The target is a YgjP-like metallopeptidase domain-containing protein from the Terrabacteria group, possibly just one domain of it. Its site spans a strand, a neighbouring helix, and a second patch of strand and loops.

Target sequence: MKYRYKDLDLELIYNYKPQNKHTYLRAKGNVVTINSFKRFNEADVNRFLESVYPKLKVQIKREEVITSKRPSIHIFGVERLVITKIDSFDDVSLINDNIIIHTTNMDYSYNKMLVYNYYANLLKKFLDDNYKKILAFFPEIKIPPTIHFNTMKTAYGKYNKKDNSITLAVTICKYHFEYIKLIIAHELTHCLYMNHQDEFYLRLNKVIPNAKRYQHMLRKIQYNDYF

The starting design is an 86-residue minibinder: MLILELPAEHDVKEDYDVAYSEGFFLAQEYGRDFNVKNLKATESTLSPNVKETIYYRDNFKMEATFIKKDDGSYHVKTKVTVEMPQ

Predicted starting complex, target first:
């Protein structure tokens, strides 16, 4: 039977099953089957549909998610498929161009934390390899800022004059190396110039030619990463 | 009691690790959307070409069945079950 319920166009099937102990509502695609131990009228059917309607909408959303995009993250500008395994230990690694997550906990926020810790570790290695090279462009800086990481979303990096530190968002690990260098060089330039006036960009351009253009390009990057 | 059942199916052209991971992410999405946390999982091999993972907590369950096809790809069947008081 064709049946309209709110924004759904359903094929409704009702079966009287007096031997059942419970009422079963099965929804696959637009086909809804009700198997019940009671004989019900339309008002009873509407009560059942009302009680399950939010969950039916979740199933429709799931179908869209499956057909649109697989879970992925970017690392240093490269999109990587995320493959997960439930295990007795936690680990995040890059194997055969994929990110492999071994996790002891299925919760989304737990696995996001695992990925963000992995980003922090990659950024630490990037700094071990590159920070001195970037600092060499700033002989005016006698005491190099200390580097901290956090999960902030409001900025790529911040310089704090009070304690001479730079805080980097761990999510900058998603961007190509040249953008990470730009972010660090930008914050190091703040050791010399607090405002974004001509002098700031004249100095920054000696490190990153056309820095303002690359900052504009960076702000336009929108990744649809799972984490 | 009202028992809601939400069967679905799809194909995965890659291997078991990809199919398993999609099942994991589906269960994670359902847990978030149905406000169910700390899902447990039970894994089993039903036959040489059929594996199953059951994700569950409280009144929620998702059964994922992974069926290996002759070409090495997978057919994945899922069934979400929610027990609802009436």
């Amino acid at each position: 039977m064709k049946y309209r319920y709110k924004d759904l166009d359903l094929e409704l099937i009702y079966n009287y099953k007096p031997q059942n102990k419970h009422t079963y509502l099965r929804a696959k695609g637009n086909v809804v089957t009700i198997n019940s131990f009671k004989r019900f009228n339309e008002a009873d059917v509407n009560r059942f549909l009302e009680s399950v309607y939010p969950k039916l909408k979740v199933q429709i959303k799931r179908e869209e998610v499956i057909t649109s995009k697989r879970p992925s993250i970017h690392i240093f500008g490269v999109e990587r498929l995320v493959i997960t395994k439930i295990d007795s230990f936690d680990d995040v690694s890059l194997i055969n161009d994929n990110i492999i997550i071994h996790t002891t906990n299925m919760d989304y926020s737990y696995n996001k934390m695992l990925v963000y810790n992995y980003y922090a570790n990659l950024l630490k290695k990037f700094l071990d390899d590159n920070y001195k090279k970037i600092l060499a462009f700033f002989p005016e800086i006698k005491i190099p800022p200390t580097i901290h990481f956090n999960t902030m979303k409001t900025a790529y990096g911040k310089y704090n004059k009070k304690d001479n530190s730079i805080t980097l968002a761990v999510t900058i690990c998603k961007y190509h190396f040249e953008y990470i260098k730009l972010i660090i060089a930008h914050e190091l330039t703040h050791c010399l110039y607090m405002n974004h006036q001509d002098e700031f960009y004249l100095r920054l351009n000696k490190v990153i030619p056309n820095a303002k253009r690359y900052q504009h390009m960076l702000r336009k990057i929108q990744y649809n990463d799972y984490f | 009691m009202l028992i809601l059942e939400l069967p679905a199916e799809h194909d995965v052209k890659e291997d078991y690790d990809v199919a398993y991971s999609e099942g994991f992410f589906l269960a994670q999405e359902y847990g978030r959307d149905f406000n169910v946390k700390n899902l447990k999982a039970t894994e089993s091999t039903l036959s040489p070409n059929v594996k199953e993972t059951i994700y569950y907590r409280d009144n929620f369950k998702m059964e994922a069945t992974f069926i290996k096809k002759d070409d090495g790809s997978y057919h994945v069947k899922t069934k979400v079950t929610v027990e609802m008081p009436q």

The binder pairs its first strand with the target's Thr23 to Ala27 and lays its first helix across the rest of the site. All structures and binding outcomes here come from computation, not measurement. Each round changes the working design, the best binder so far, and is judged against it.

## Round 1

Problem: What do A8V in the first strand and Y30D in the helix do?

Solution: A much weaker binder is expected, and both changes are dropped. Val8 rests against target Arg62, but Asp30 loses tyrosine's packing on target Val58 and Arg62 and its hydrogen bond to Gln59. The pose shifts, plausibly because short, charged aspartate cannot replace the ring.

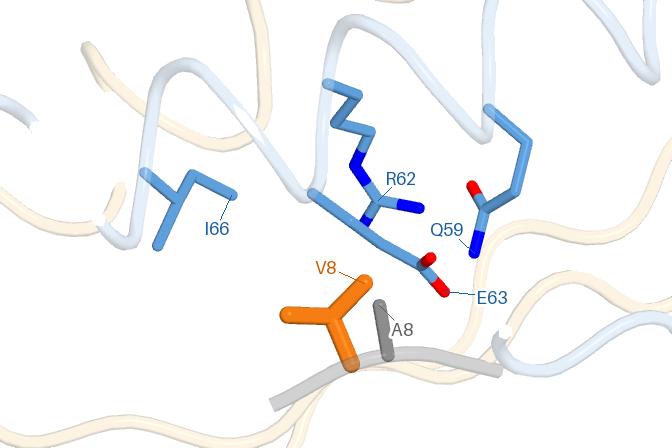
A8V near target Gln59, Arg62, Glu63 and Ile66, with the old binder laid onto the new pose, the old side chain gray, the new one orange and target residues blue. Each close-up shows one of several predicted models, with close polar atoms joined by dashes; the text counts only contacts that most of the models share.

## Round 2

Problem: How do F25H in the helix and V80A in the fifth strand fare?

Solution: This variant is expected to be a stronger binder and becomes the working design. His25 keeps phenylalanine's packing on target Pro71, Val82, Thr84 and Tyr226, adding a hydrogen bond to Thr84 and a backbone one to Tyr226. A polar ring may suit these hydroxyl-bearing neighbours. Position 80 has no lasting target contact, though its change could contribute indirectly.

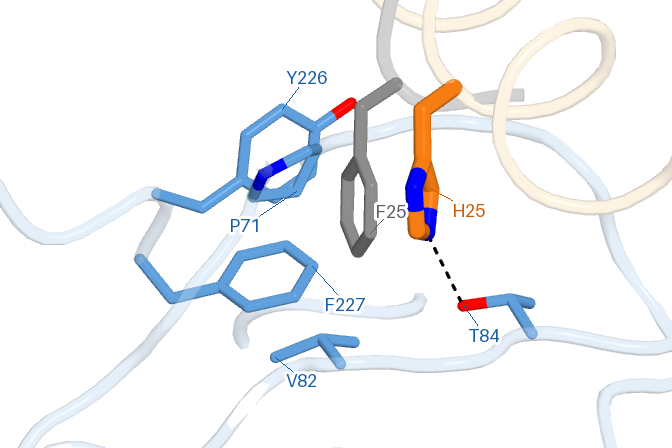
F25H with target Pro71, Val82, Thr84 and Tyr226.

## Round 3

Problem: What follows from M1F and L2F at the binder's N-terminus?

Solution: Expect a weaker binder, so neither stays. Phe2 extends leucine's contacts with target Thr23 and Phe48 to Leu25 and Val52. Phe1 still touches target His22 but loses the backbone hydrogen bond with Thr23, suggesting that the two rings disturb the strand pairing.

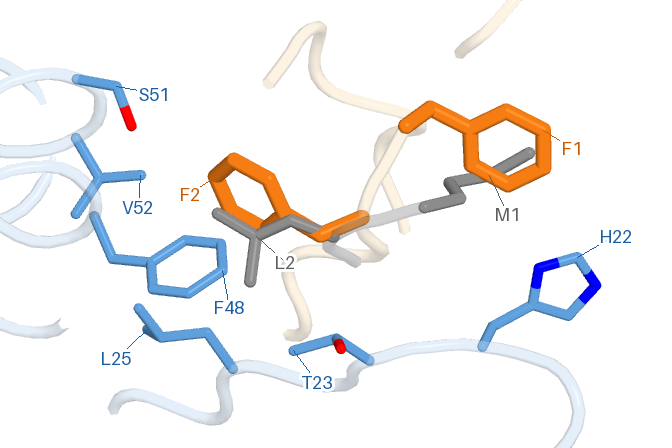
M1F and L2F with target His22, Thr23, Leu25, Phe48 and Val52.

## Round 4

Problem: What about E9K in the first strand with E14M in the following loop?

Solution: The pair is expected to make a far weaker binder and is discarded. Met14 forfeits the salt bridge to target Arg70. Glu9 only grazes target Lys28, while Lys9 grazes Ile66 instead, and binder Glu5 loses its backbone pairing with target Ala27. Removing two acids near positive residues may be costly.

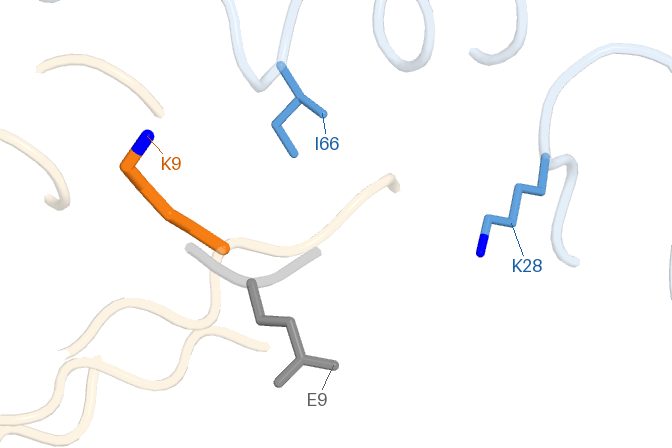
E9K with target Lys28 and Ile66.

## Round 5

Problem: Where do H10F in the first strand and F24I in the helix lead?

Solution: They give what is expected to be a stronger binder, and both are carried forward. Ile24 keeps phenylalanine's contacts with target Thr84 and Ile86 but gives up Thr103 and Met106. Neither residue at position 10 touches the target steadily. The contacts do not explain the gain.

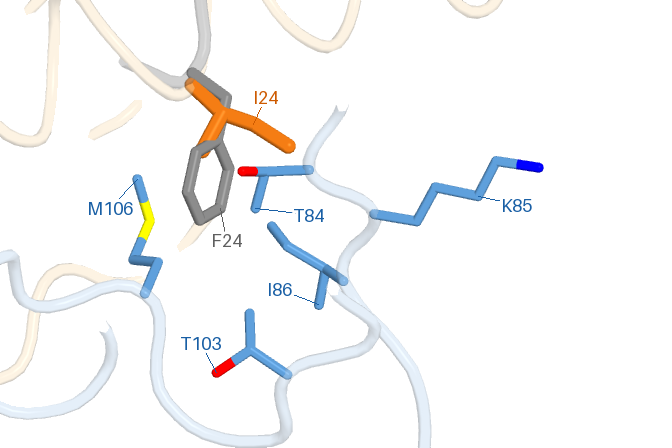
F24I with target Thr84, Ile86, Thr103 and Met106.

## Round 6

Problem: What happens with R32A and D33P, both in the helix?

Solution: This one is expected to be a much weaker binder and is set aside. Ala32 loses arginine's contact with target Tyr108. Pro33 trades the target's Val58 and a salt bridge with Arg62 for contacts with Pro54 and Lys55. Proline lacks a backbone hydrogen-bond donor and may also distort the helix.

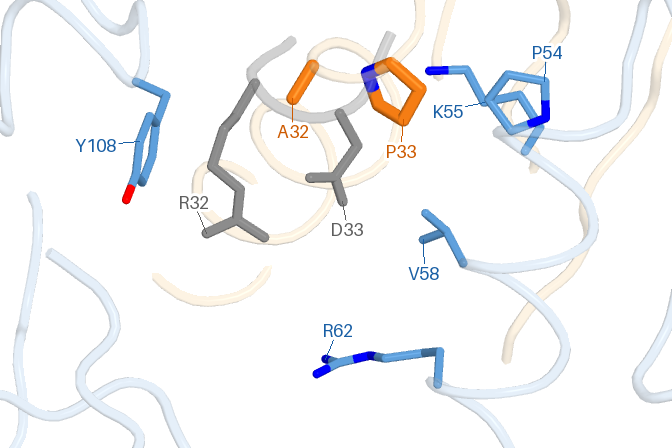
R32A and D33P with target Pro54, Lys55, Val58, Arg62 and Tyr108.

## Round 7

Problem: How does the design respond to L6V in the first strand and R32P in the helix?

Solution: A far weaker binder is expected, leaving the working design unchanged. The shorter Val6 keeps target Gln59 but no longer reaches Ala27, and Pro32 loses target Tyr108. Binder Tyr30 and Asp33 also lose contacts, consistent with proline unsettling the helix.

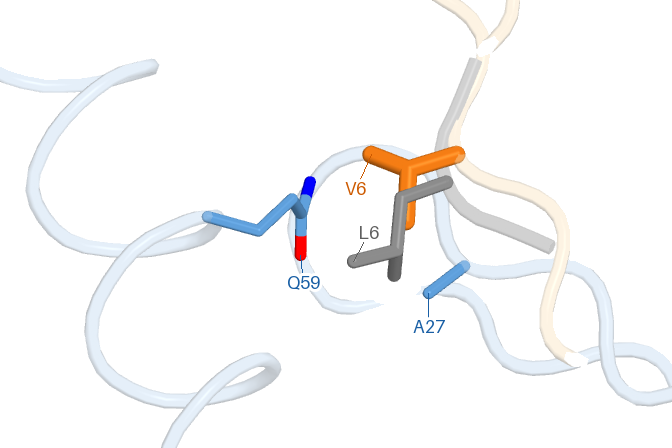
L6V with target Ala27 and Gln59.

## Round 8

Problem: What comes of A8I in the first strand and Y16E in the helix?

Solution: The result is expected to be a stronger binder and takes over as the working design. Alanine has no steady contact, whereas Ile8 lies against target Gln59, Arg62, Glu63 and Ile66, and binder Phe10 now reaches Ile66 too. Covering this helix face plausibly helps, although Y16E, which makes no steady contact, is not tested separately.

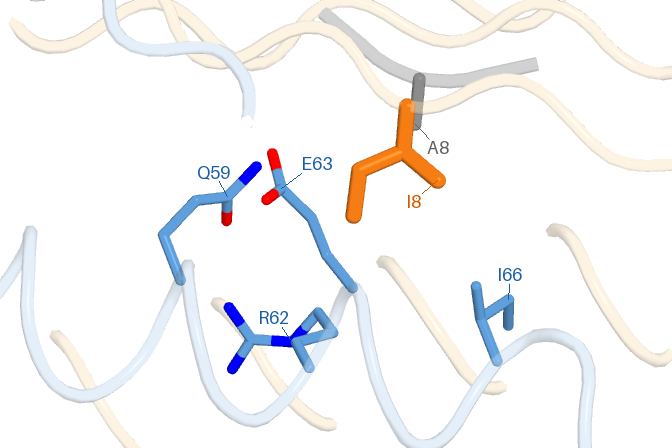
A8I with target Gln59, Arg62, Glu63 and Ile66.

## Round 9

Problem: What do the helix changes D17L and R32I bring?

Solution: They are expected to yield a much weaker binder and are not kept. Leu17 touches target Ile83 but gives up aspartate's salt bridge with Lys85. Ile32 loses target Tyr108, as does binder Gln28. Hydrophobic bulk seems a poor substitute for these charged side chains.

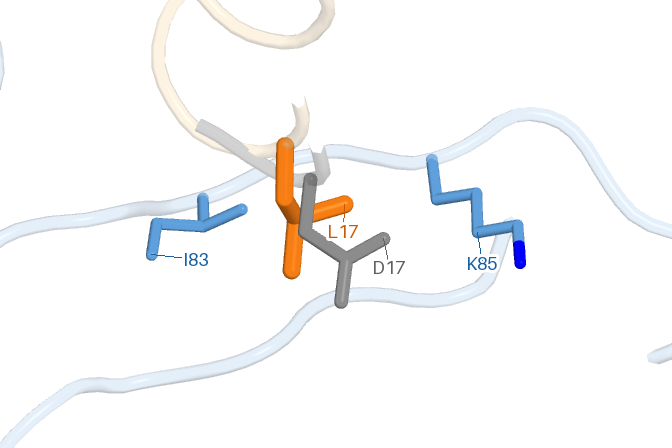
D17L with target Ile83 and Lys85.

## Round 10

Problem: What is the effect of E14I in the loop and E22R in the helix?

Solution: The variant is expected to be about as strong a binder, so the working design stands. Both salt bridges to target Arg70 disappear. Ile14 leans on Arg70 instead, while Arg22 touches target Pro71 and hydrogen-bonds to the Ile66 backbone, perhaps offsetting the loss.

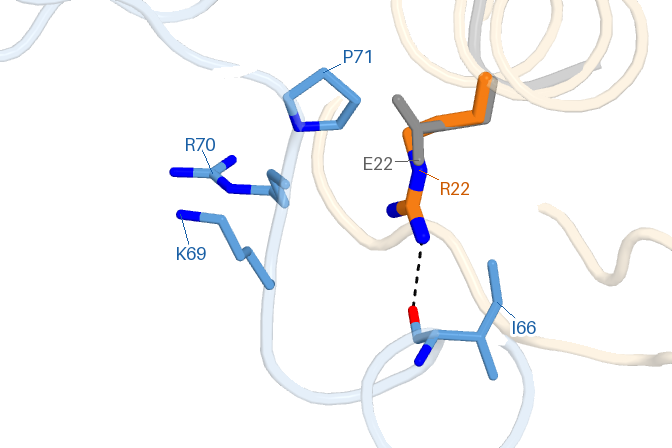
E22R with target Ile66, Arg70 and Pro71.

## Round 11

Problem: How do F34W in the helix and V82I in the fifth strand compare?

Solution: Neither a stronger nor a weaker binder is expected, and they are not adopted. Trp34 contacts target Lys55 as phenylalanine does, and Ile82 firms up valine's glancing contact there. Binder Ile8 loses target Ile66 and binder Asp33 loses target Val58, so gains and losses may cancel.

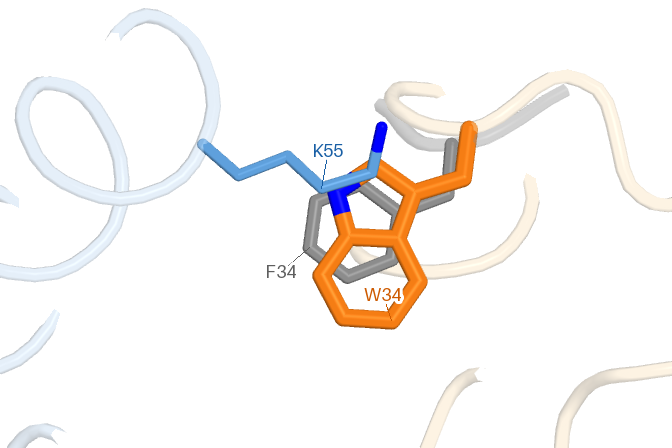
F34W with target Lys55.

## Round 12

Problem: What if the helix takes R32M and F34M?

Solution: A weaker binder is expected, and the pair is dropped. Met32 still meets target Tyr108 and Met34 still meets target Lys55, while binder Ile8 loses target Ile66. These contacts explain little, though methionine may lack favorable attractions between a positive charge and an aromatic ring at both spots.

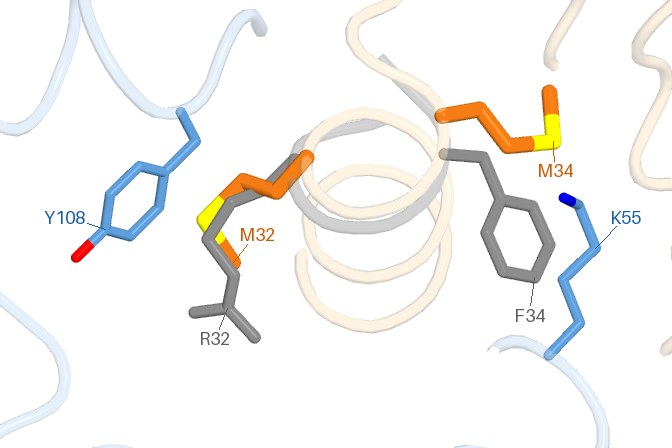
R32M and F34M with target Lys55 and Tyr108.

## Round 13

Problem: What results from L6R in the first strand and E22Q in the helix?

Solution: This is expected to be a weaker binder and goes no further. Arg6 keeps target Gln59 and adds Ile60, a hydrogen bond to the Ala27 backbone and a salt bridge with Glu63. However, binder Ile8 loses target Gln59, Arg62 and Ile66, suggesting that arginine displaces it. Neutral Gln22 touches target Arg70 without a salt bridge.

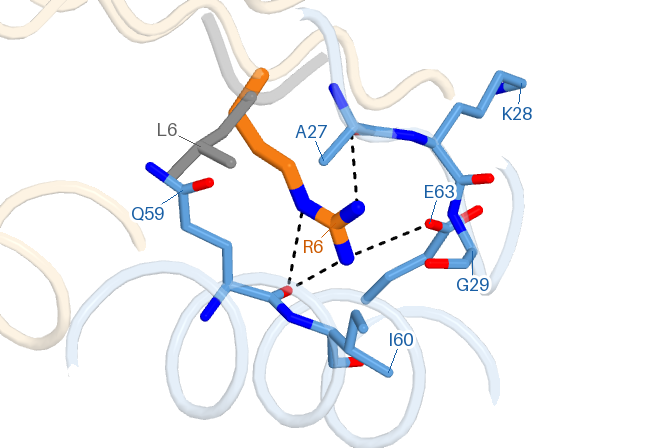
L6R with target Ala27, Gln59, Ile60 and Glu63.

## Round 14

Problem: How do I24W and Q28Y in the helix turn out?

Solution: Expect a far weaker binder, with neither change retained. Trp24 keeps target Thr84 and Ile86 but exchanges Lys85 for Met106. Tyr28 contacts target Asp107, Tyr108 and Tyr226, yet loses glutamine's hydrogen bonds to Tyr226 and the Met106 backbone. The added bulk apparently does not compensate.

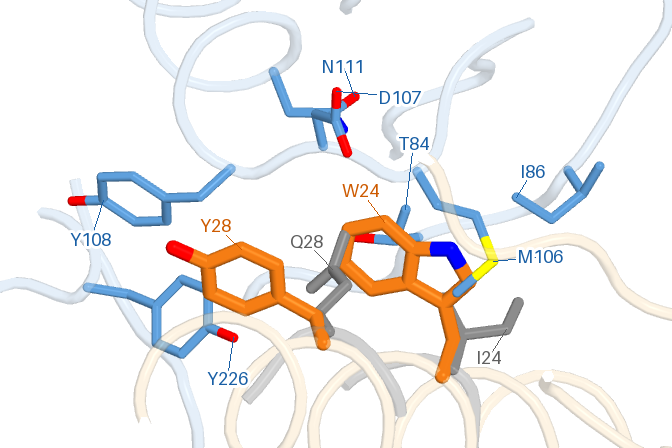
I24W and Q28Y with target Thr84, Ile86, Met106, Asp107, Tyr108 and Tyr226.

## Round 15

Problem: What happens when I8A and H25F restore two starting residues?

Solution: The reversal is expected to give a weaker binder, so Ile8 and His25 remain. Ala8 loses steady contact with the target helix, and Phe25 keeps the ring packing but not the hydrogen bond to target Thr84. This supports the pair's value without separating their contributions.

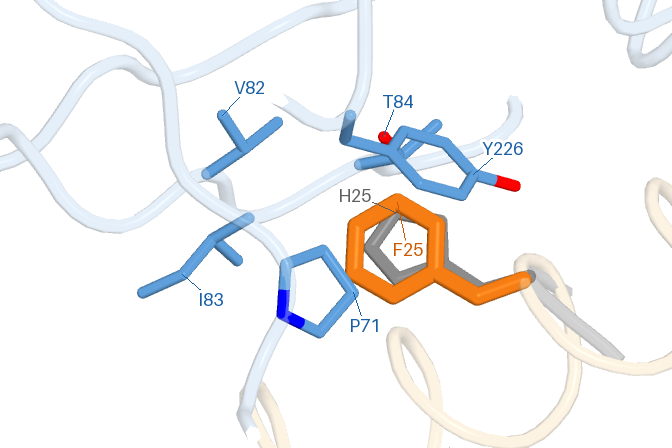
H25F with target Pro71, Val82, Thr84 and Tyr226.

## Round 16

Problem: What do E14D in the loop and E22F in the helix produce?

Solution: A much weaker binder is expected, and both are discarded. Both glutamates form salt bridges with target Arg70, but the variant cannot be placed reliably, so its contacts are unknown. Lost salt bridges alone seem an insufficient explanation, given round 10.

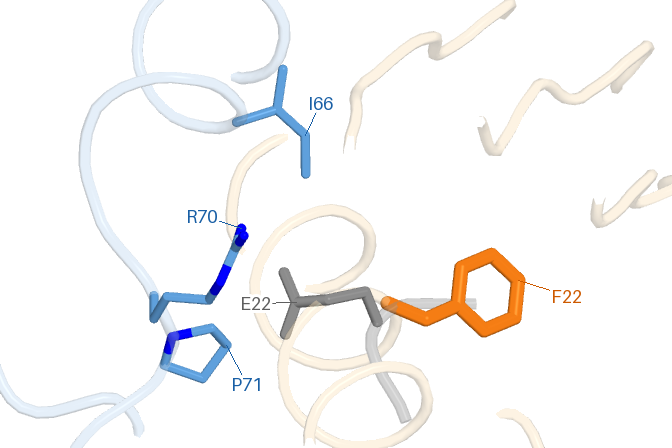
E22F near target Ile66, Arg70 and Pro71, with the variant laid onto the earlier design's pose.

## Round 17

Problem: What do L4Y in the first strand and N38Q in a loop do?

Solution: An equally strong binder, roughly, is expected, and the working design holds. Tyr4 meets the same target residues as leucine: Leu25, Val52 and Lys55. Gln38 keeps the hydrogen bond to target Asp107, which involves backbone and probably depends little on the side chain.

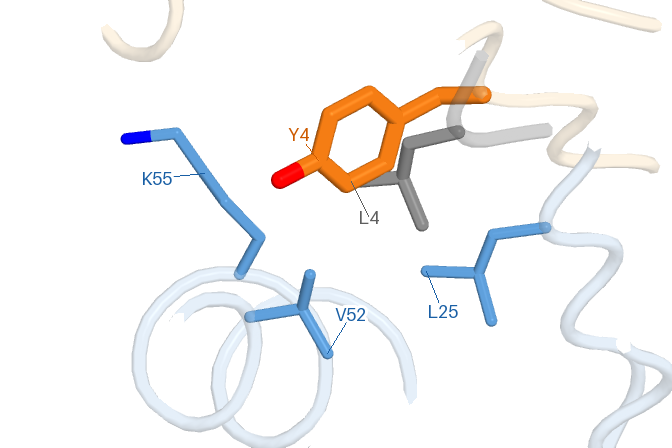
L4Y with target Leu25, Val52 and Lys55.

## Round 18

Problem: How do P7I in the first strand and D33N in the helix fare?

Solution: The design is expected to be a similarly strong binder, and neither is adopted. Ile7 keeps proline's contacts with target Arg26 and Lys28, adding backbone hydrogen bonds with Ala27 and Gln59. Asn33 keeps target Val58 but loses the Arg62 salt bridge, which may cancel that gain.

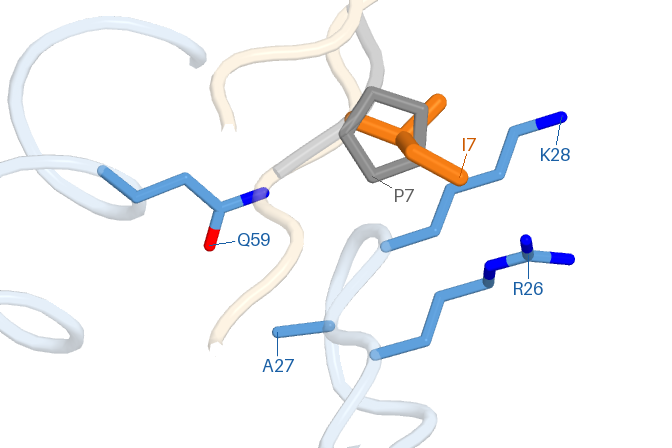
P7I with target Arg26, Ala27, Lys28 and Gln59.

## What the target wants

The best design comes from round 8 and carries A8I, H10F, Y16E, F24I, F25H and V80A. It is expected to be a far stronger binder than the start, with a confidently modelled interface.

Final sequence: MLILELPIEFDVKEDEDVAYSEGIHLAQEYGRDFNVKNLKATESTLSPNVKETIYYRDNFKMEATFIKKDDGSYHVKTKATVEMPQ

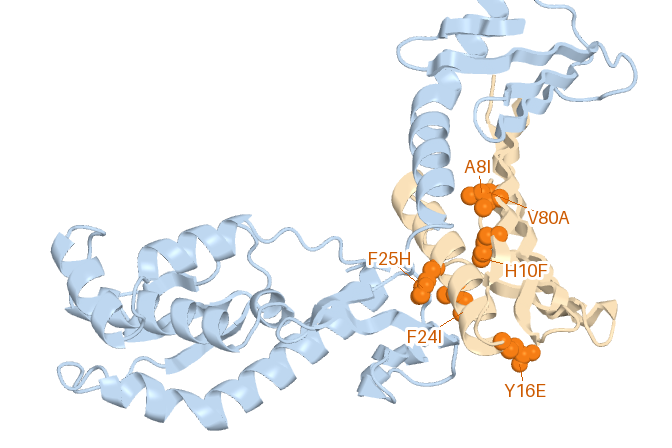
The final complex, with the target pale blue, the binder pale orange and side chains that differ from the start as orange spheres.

Because changes come in pairs, single-position preferences are inferences. The predictions favor a first strand that pairs with target Thr23, Leu25 and Ala27, with leucine or tyrosine at binder position 4 and isoleucine at 8 to cover the target helix.

Along the binder's helix, they favor Asp17 opposite target Lys85, a compact hydrophobic residue at 24 against Thr84 and Ile86, and hydrogen-bonding His25 and Gln28 near the target's Thr84, Met106 and Tyr226. They also favor keeping binder Tyr30 by target Gln59 and Arg62, binder Arg32 by target Tyr108, and an aromatic ring at 34 by target Lys55. Binder Glu14 and Glu22 suit target Arg70, though other contacts can substitute.

The predictions disfavor proline in the helix, aspartate at binder position 30, arginine at 6, paired bulky rings at 1 and 2 or at 24 and 28, and extra packing gained at the cost of existing hydrogen bonds.